The target is the multiple antibiotic resistance protein MarR.

Target sequence: MNKLRQGGFLMARIHQVSGRVFAGRLRGAGIEINPAQGRILFALWQQDGIPIQTLKERTSLEKSTLTSMLDRLEEAGFVRRRPSLRDRRQILIERTDKDLALERAYTAVSREMTDLYYRGFGDEEIERFESYLRRIFENLDRAEKEEKA

Starting minibinder: MTIEELEKKIEEIYKQFGEFEKKLKEAAKESGGSSEEIIENLKHQLSVLFDRFRFFANEWLQAKQ

Folding the sequences together gives this model.
Amino acid sequence: MNKLRQGGFLMARIHQVSGRVFAGRLRGAGIEINPAQGRILFALWQQDGIPIQTLKERTSLEKSTLTSMLDRLEEAGFVRRRPSLRDRRQILIERTDKDLALERAYTAVSREMTDLYYRGFGDEEIERFESYLRRIFENLDRAEKEEKA
Amino acid sequence: MTIEELEKKIEEIYKQFGEFEKKLKEAAKESGGSSEEIIENLKHQLSVLFDRFRFFANEWLQAKQ
């Protein structure tokens, strides 16, 4: 009887389970951010105090979606709107202390997931494992590009 | 990956969000069986793109520590 290779099944299951564990830990830390809100906040984590138009351009969000999500984020206390002192037609979006705490909490959960994922592994084992995953990815990426060419 | 390389990947992903979402909006204006298949394929691609966004965002957060 031929033994089936389990790599594909295991990778899919690991992705699914890790996603559920991550979501659970985020909820346990009080983090409930939808994908659109996440795109907005991450742009602000990269650069605070930017005009709404710049935020729209960087996130590629439609204006109505951006405005709605900014209203919700401001109502929740994560951002504030402030008129620009240099150009009163511009509204700047600034981070709050609550958002700074959110970024720290999110980063801590993300780090916990990495530690959990590789618990019991040495650095050399991790590098070898990741090199094998990269090889599989490269094989599939190459095959996909050849089919499209 | 350096922080600079991560930021470039994230910038590309932001642009791809815009491109796929525009295509999805355009496909939603059409009716018929072929547009429904296109819509479902675009939704899947956006899901994969969001997974990539979270990965590089998390890497960026770790690199900043």
């Amino acid at each position: 009887m031929n033994k089936l290779r389990q790599g594909g099944f295991l990778m899919a299951r690991i992705h699914q389970v890790s996603g559920r564990v991550f979501a659970g830990r985020l909820r346990g830390a009080g983090i409930e951010i939808n994908p659109a809100q996440g795109r907005i906040l991450f742009a602000l984590w990269q650069q605070d105090g930017i005009p709404i138009q710049t935020l729209k351009e960087r996130t590629s969000l439609e204006k109505s979606t951006l405005t709605s999500m900014l209203d919700r984020l401001e109502e929740a206390g994560f951002v504030r709107r402030r008129p620009s002192l240099r150009d009163r037609r511009q509204i700047l979006i600034e981070r709050t202390d609550k958002d700074l705490a959110l970024e720290r909490a999110y980063t801590a959960v993300s780090r916990e997931m990495t530690d959990l994922y590789y618990r019991g592994f040495g650095d050399e084992e991790i590098e070898r494992f990741e090199s094998y995953l990269r090889r599989i990815f490269e094989n599939l990426d190459r095959a996909e590009k050849e089919e499209k060419a | 990956m350096t922080i600079e390389e991560l930021e470039k990947k994230i910038e590309e992903i932001y642009k791809q969000f815009g491109e796929f979402e525009k295509k999805l909006k355009e496909a939603a204006k059409e009716s018929g069986g072929s547009s429904e298949e296109i819509i479902e394929n675009l939704k899947h691609q956006l899901s994969v793109l969001f997974d990539r966004f979270r990965f590089f965002a998390n890497e960026w957060l770790q690199a900043k520590q």

All structures and effects described here are a model's predictions, plausible but never measured.

## Mutant 1

Would proline in place of the binder's Tyr14, histidine in place of Phe17 and leucine in place of Lys25 be a gain or a loss for binding? A large predicted loss, with no reliable pose. Tyr14 had hydrogen-bonded to the target's backbone at Arg39 and Ala43, Phe17 lay against target Arg39, and Lys25 paired with target Glu62. Proline cannot make the tyrosine's bonds and may distort the first helix.

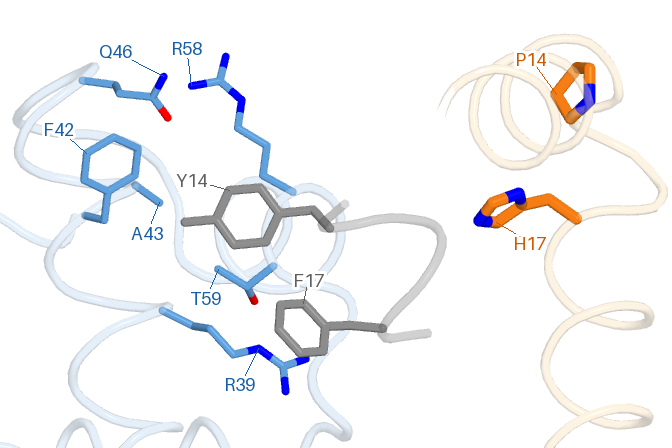
Pro14 and His17 overlaid on the earlier pose near target Arg39 and Thr59, with old side chains gray, new ones orange and the target's blue. Only one of the repeated predictions is pictured each time, with dashes for its possible hydrogen bonds; the text follows the consensus of the predictions, so the two can differ.

## Mutant 2

Do arginines in place of Glu7 and Lys25, with tyrosine in place of Phe53, make the binder stick better? No, predicted binding is far worse, and the placement uncertain. Glu7 only grazed the target, and position 25 stays positive. Phe53 rested on target Arg39 and Phe42, where an added hydroxyl may fit poorly.

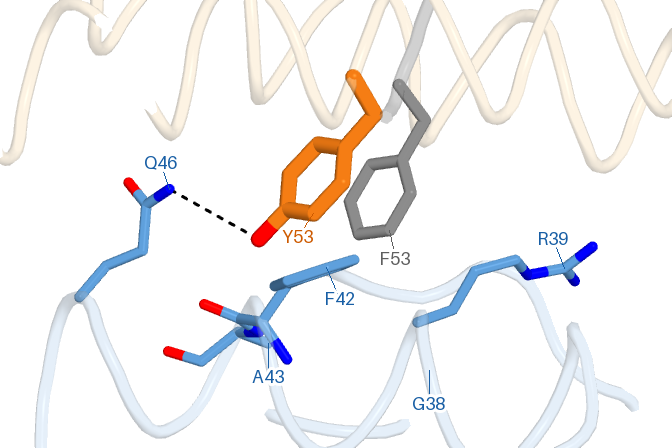
Tyrosine in place of Phe53, near target Arg39 and Phe42.

## Mutant 3

What are lysine in place of Glu7, proline in place of Gly18 and valine in place of Leu61 likely to do to binding? Likely diminish it. The shorter valine keeps target Trp45 and Tyr106 but trades Glu103 for Thr107. Proline gains contact with target Ser60, though it may strain its helix, and position 7 remains peripheral.

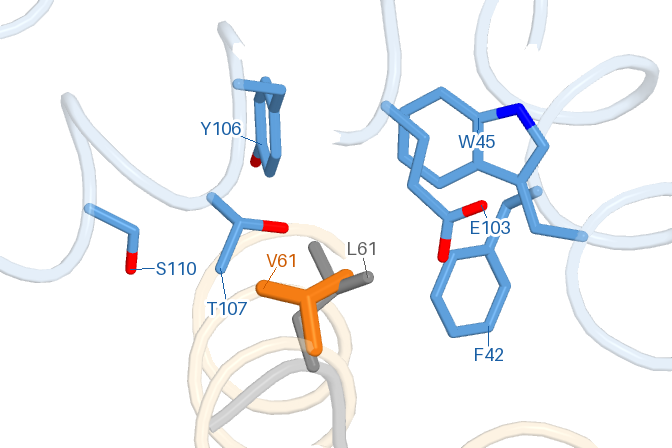
Valine in place of Leu61, near target Trp45, Tyr106 and Thr107.

## Mutant 4

Is binding impaired by isoleucine in place of Glu21 and glutamate in place of Asp51? Yes, severely in the prediction, which finds no dependable pose. Asp51 hardly reached target His15, but Glu21 formed a salt bridge with target Arg39. Isoleucine cannot supply that charge, making it the likelier cause.

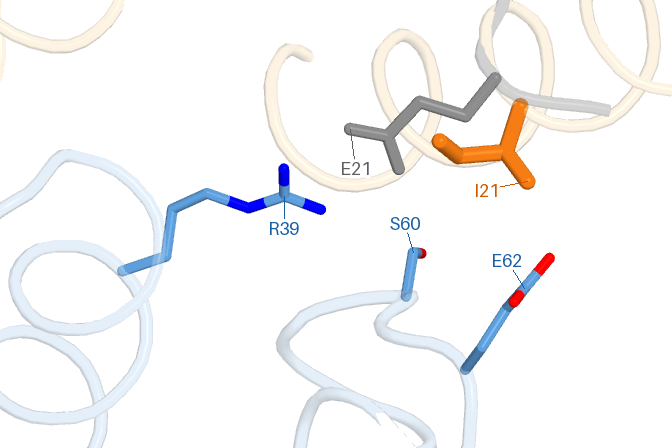
Isoleucine in place of Glu21, overlaid on the earlier pose near target Arg39.

## Mutant 5

Would isoleucine in place of Tyr14, aspartate in place of Glu21 and arginine in place of Gln62 be a gain or a loss? A large computed loss, without a settled pose. Isoleucine lacks the tyrosine's hydroxyl, and aspartate may fall short of target Arg39. Gln62 had hydrogen-bonded to target Ser110, and an arginine there could repel neighboring Arg111.

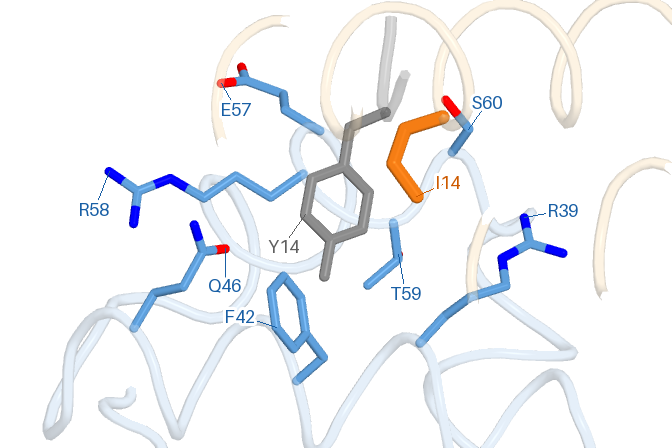
Isoleucine in place of Tyr14, near target Arg39, Arg58 and Thr59.

## Mutant 6

Does the binder hold on better with leucine in place of Ile10 and glutamate in place of Leu61? No, modelled binding is much worse and the pose unreliable. Ile10 touched target Phe42, and leucine is a mild change. Leu61 sat against target Trp45, Glu103 and Tyr106, so glutamate would probably bury a charge beside a like one.

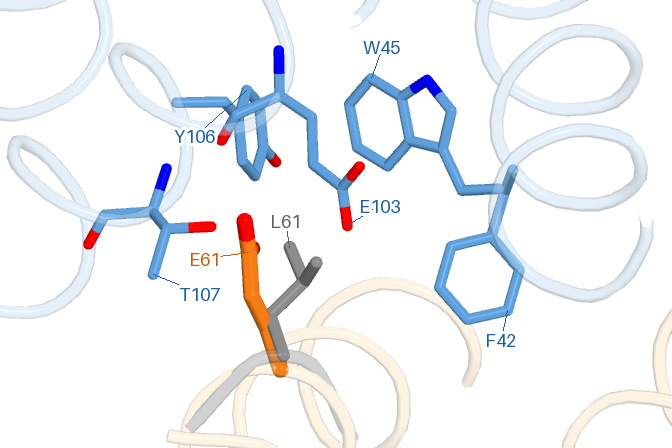
Glutamate in place of Leu61, overlaid on the earlier pose near target Trp45, Glu103 and Tyr106.

## Mutant 7

What should we expect from serine in place of Lys25, tryptophan in place of Phe50 and glutamate in place of Gln62? Likely enhanced binding, and this becomes the best design so far. The larger ring keeps target Pro35 and reaches Arg39. The new glutamate exchanges a hydrogen bond to target Ser110 for a salt bridge with Arg111. Either could help, while Lys25's lost salt bridge appears dispensable.

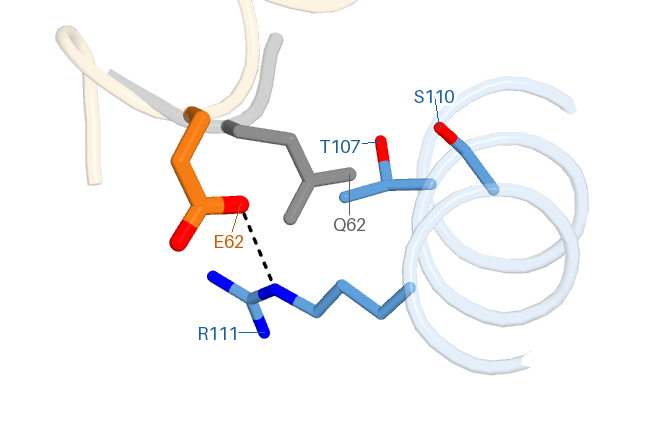
Glutamate in place of Gln62, near target Ser110 and Arg111.

## Mutant 8

Is binding impaired by threonine in place of Tyr14, isoleucine in place of Phe53 and histidine in place of Lys64? Yes, heavily, the model predicts, and no clear pose emerges. The changes remove the tyrosine's hydrogen bonds, the ring against target Arg39 and Phe42, and probably Lys64's salt bridge with target Glu103. Their separate costs are unknown.

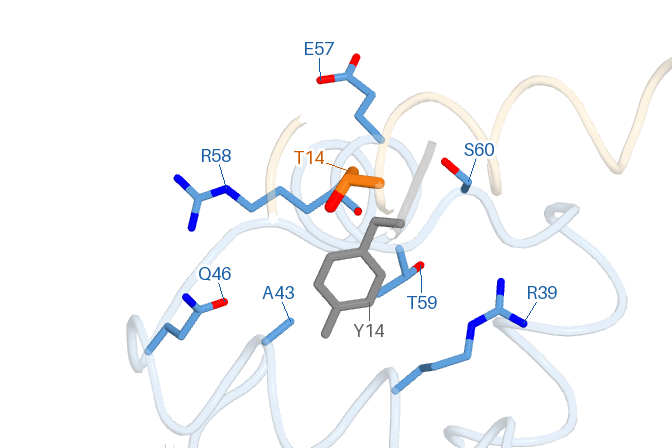
Threonine in place of Tyr14, overlaid on the earlier pose near target Arg39 and Thr59.

## Mutant 9

Would leucine in place of Lys15 and valine in place of Ala57 be a gain or a loss? A predicted loss. Position 15 only brushes target Ser60 either way. Valine still meets target Phe42, but the binder's Ile10 and Trp60 both lose that ring, suggesting that the extra bulk wedges the surfaces apart.

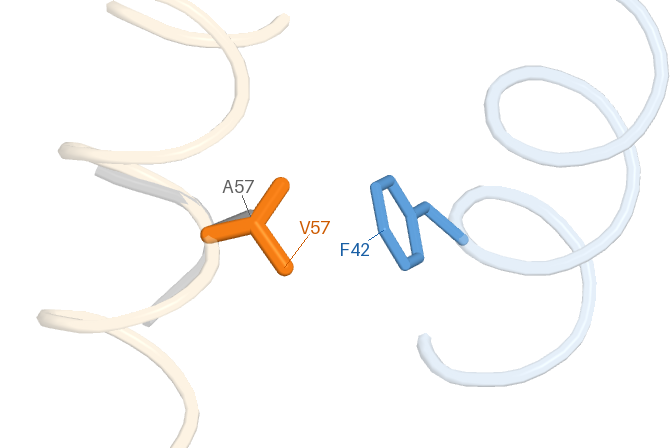
Valine in place of Ala57, beside target Phe42.

## Mutant 10

Do threonine in place of Tyr14 and glycine in place of Asn58 improve binding? Yes, in the prediction, and both join the best design so far. Threonine keeps only target Thr59, while glycine gives up target Tyr106 and bonds to Ser110 through its backbone. The salt bridge to target Arg111 goes, but the binder's Phe17 gains Pro35, and Trp50 leaves Arg39 for Ile33 and Asn34.

Smaller side chains may let the helices settle differently. Threonine also appeared in mutant 8, so its effect seems to depend on the accompanying changes.

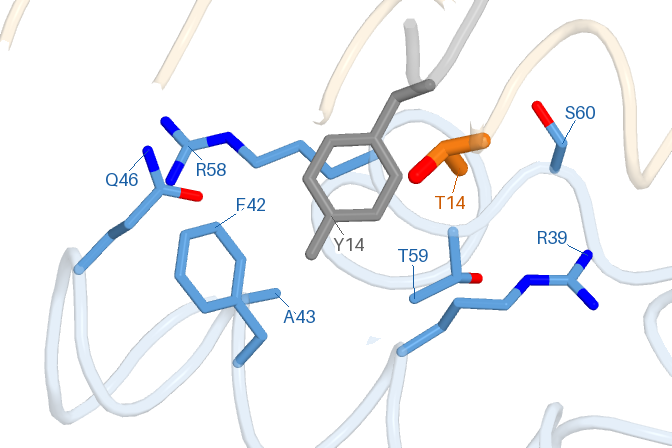
Threonine in place of Tyr14, near target Arg39 and Thr59.

## Mutant 11

What are threonine in place of the binder's Glu62 and methionine in place of Gln65 likely to do? Likely little, so neither is kept. Threonine scarcely reaches target Ser110 and Arg111, methionine keeps Arg111 but loses Thr107, and the binder's Gly58 loses its hydrogen bond. These contacts appear to be optional.

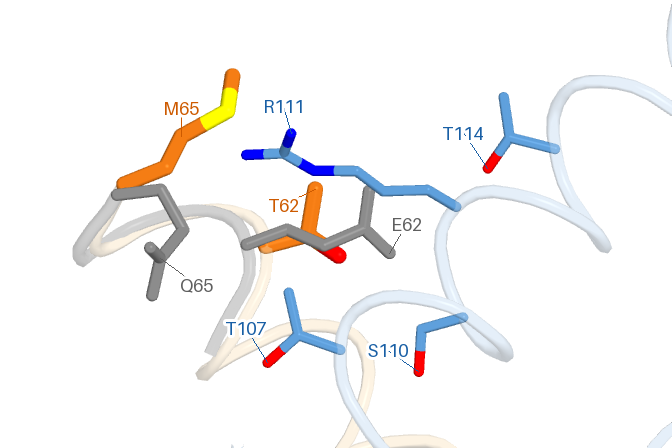
Thr62 and Met65 of the binder, near target Thr107, Ser110 and Arg111.

## Mutant 12

Is binding impaired by glutamine in place of Lys15 and phenylalanine in place of Leu61? Yes, computed binding falls sharply. Position 15 stays marginal, and phenylalanine meets target Trp45, Glu103, Tyr106 and Thr107, just as leucine did. The contacts do not explain the drop, though the rigid ring may fit less well.

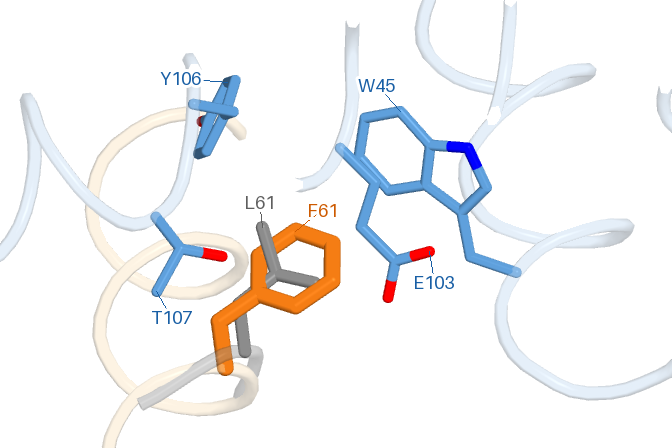
Phenylalanine in place of Leu61, near target Trp45 and Tyr106.

## Mutant 13

Would tyrosine in place of Phe17 and asparagine in place of Gly58 be a gain or a loss? A large predicted loss. Tyrosine keeps target Pro35 and Arg39. The restored asparagine loses the backbone bond to target Ser110 and touches Phe22, which the binder's Arg54 now leaves. Trp50 also slips off target Ile33 and Asn34, so either added group may disturb the closer fit.

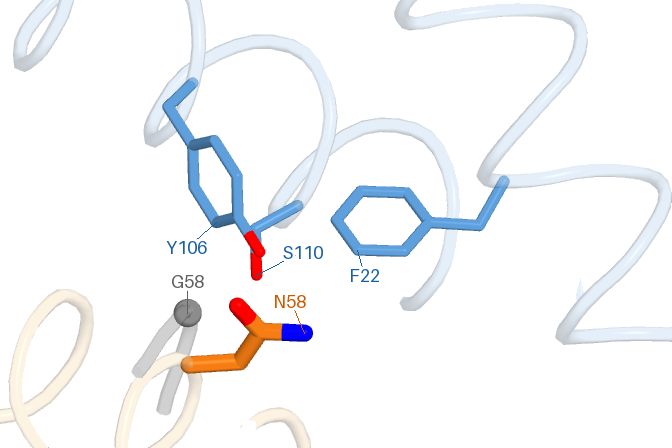
Asparagine in place of Gly58, near target Phe22, Tyr106 and Ser110.

## Mutant 14

Does the binder stick better with glutamate in place of Trp50 and lysine in place of Glu62? No, predicted binding is worse. Tryptophan covered target Ile33, Asn34, Pro35 and Gly38, whereas glutamate reaches only Pro35. Lysine swaps a hydrogen bond with target Ser110 for one with Thr114, but also brings positive charge close to Arg111.

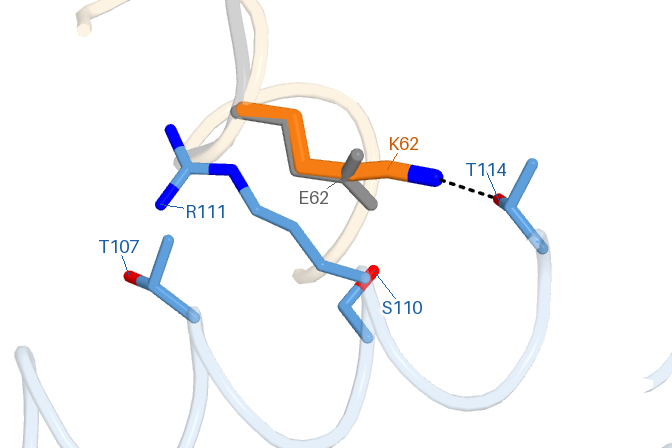
Lysine in place of the binder's Glu62, near target Arg111 and Thr114.

## Mutant 15

What are valine in place of Phe17 and isoleucine in place of Arg54 likely to do to binding? Likely diminish it greatly. Isoleucine preserves the contact with target Phe22 and the backbone bond to Tyr106. Valine keeps target Arg39 but loses Pro35, and the binder's Trp50 loses Ile33, which points tentatively to the missing ring.

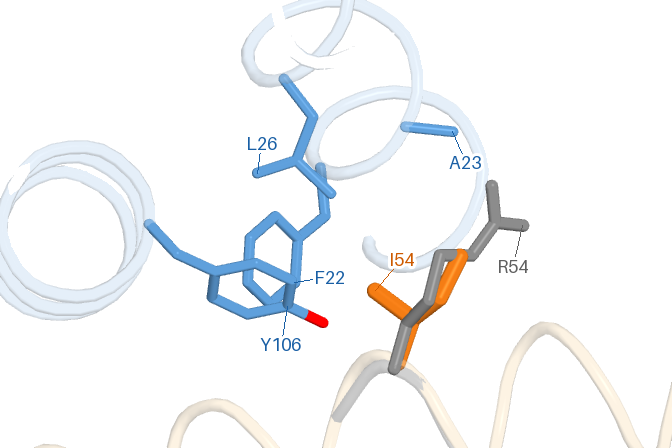
Isoleucine in place of Arg54, near target Phe22 and Tyr106.

## Mutant 16

Is binding impaired by alanine in place of Glu7 and glutamine in place of Trp50? Yes, the model expects it to weaken. Position 7 still only skims target Gln46. Glutamine, like glutamate earlier, retains just Pro35 of the target patch that tryptophan covered. Since it is neutral, lost surface is a likelier explanation than charge.

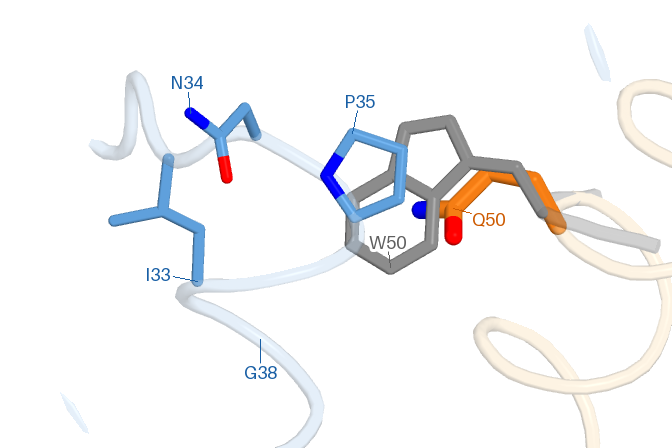
Glutamine in place of Trp50, near target Ile33, Asn34, Pro35 and Gly38.

## Mutant 17

Would leucine in place of Phe17 and arginine in place of Glu21 be a gain or a loss? A large modelled loss, with no trustworthy pose. Leucine removes the ring that lay on target Pro35 and Arg39, and arginine probably turns the salt bridge with Arg39 into repulsion.

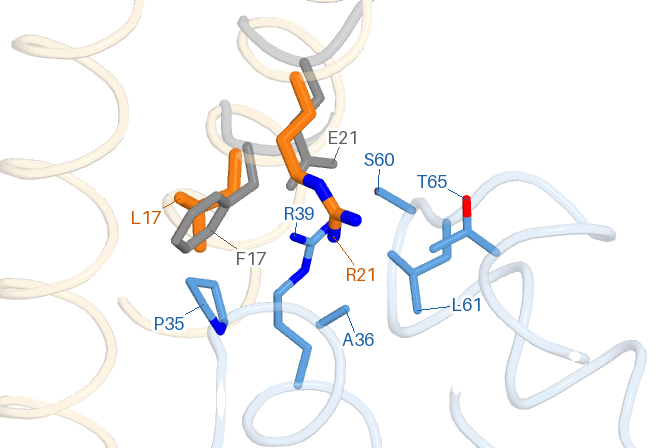
Leu17 and Arg21 of the binder, overlaid on the earlier pose near target Pro35 and Arg39.

## Mutant 18

Do methionine in place of Arg52, tyrosine in place of Glu59 and glutamate in place of Gln65 strengthen binding? No, predicted binding is far worse and the placement doubtful. Arg52 had no lasting target contact, Glu59 grazed target Ser110, and Gln65 rested on target Thr107 and Arg111. Such modest contacts leave the result unexplained.

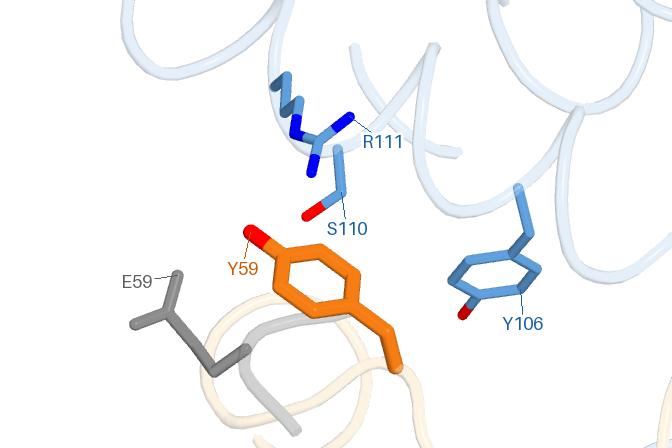
Tyrosine in place of Glu59, overlaid on the earlier pose near target Ser110 and Arg111.

## What MarR wants from a binder

The best design overall is mutant 10, which carries Thr14, Ser25, Trp50, Gly58 and Glu62. It has a confidently modelled interface and is predicted to bind far better than the start.

Final sequence: MTIEELEKKIEEITKQFGEFEKKLSEAAKESGGSSEEIIENLKHQLSVLWDRFRFFAGEWLEAKQ

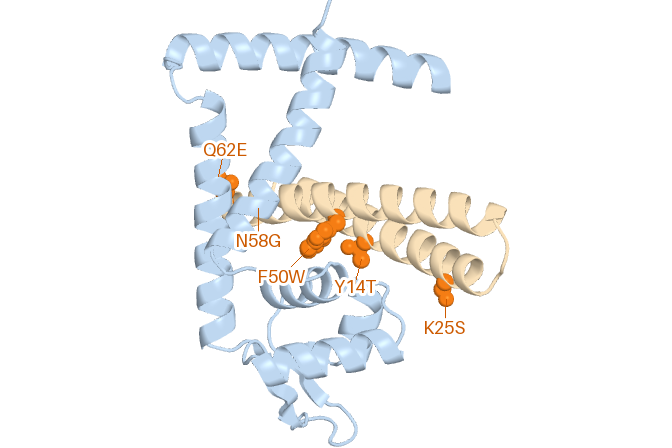
The final complex, with the target pale blue, the binder pale orange and the changed side chains as orange spheres.

Although no change was tried alone, the predictions favor a mostly nonpolar face with one well-placed acid. Phe17 and Trp50 cover the region around target Pro35, and Glu21 pairs with target Arg39. Ile10, Phe53, Ala57 and Trp60 surround target Phe42, while Leu61 fits against target Trp45 and Tyr106 and Arg54 reaches target Phe22.

The predictions also favor small side chains at binder positions 14 and 58 together, and alanine at 57. Positions 25 and 62 seem more forgiving. They argue against proline within the first helix, polar replacements for Trp50, and exchanging Phe17, Glu21, Phe53 or Leu61, even for a close relative.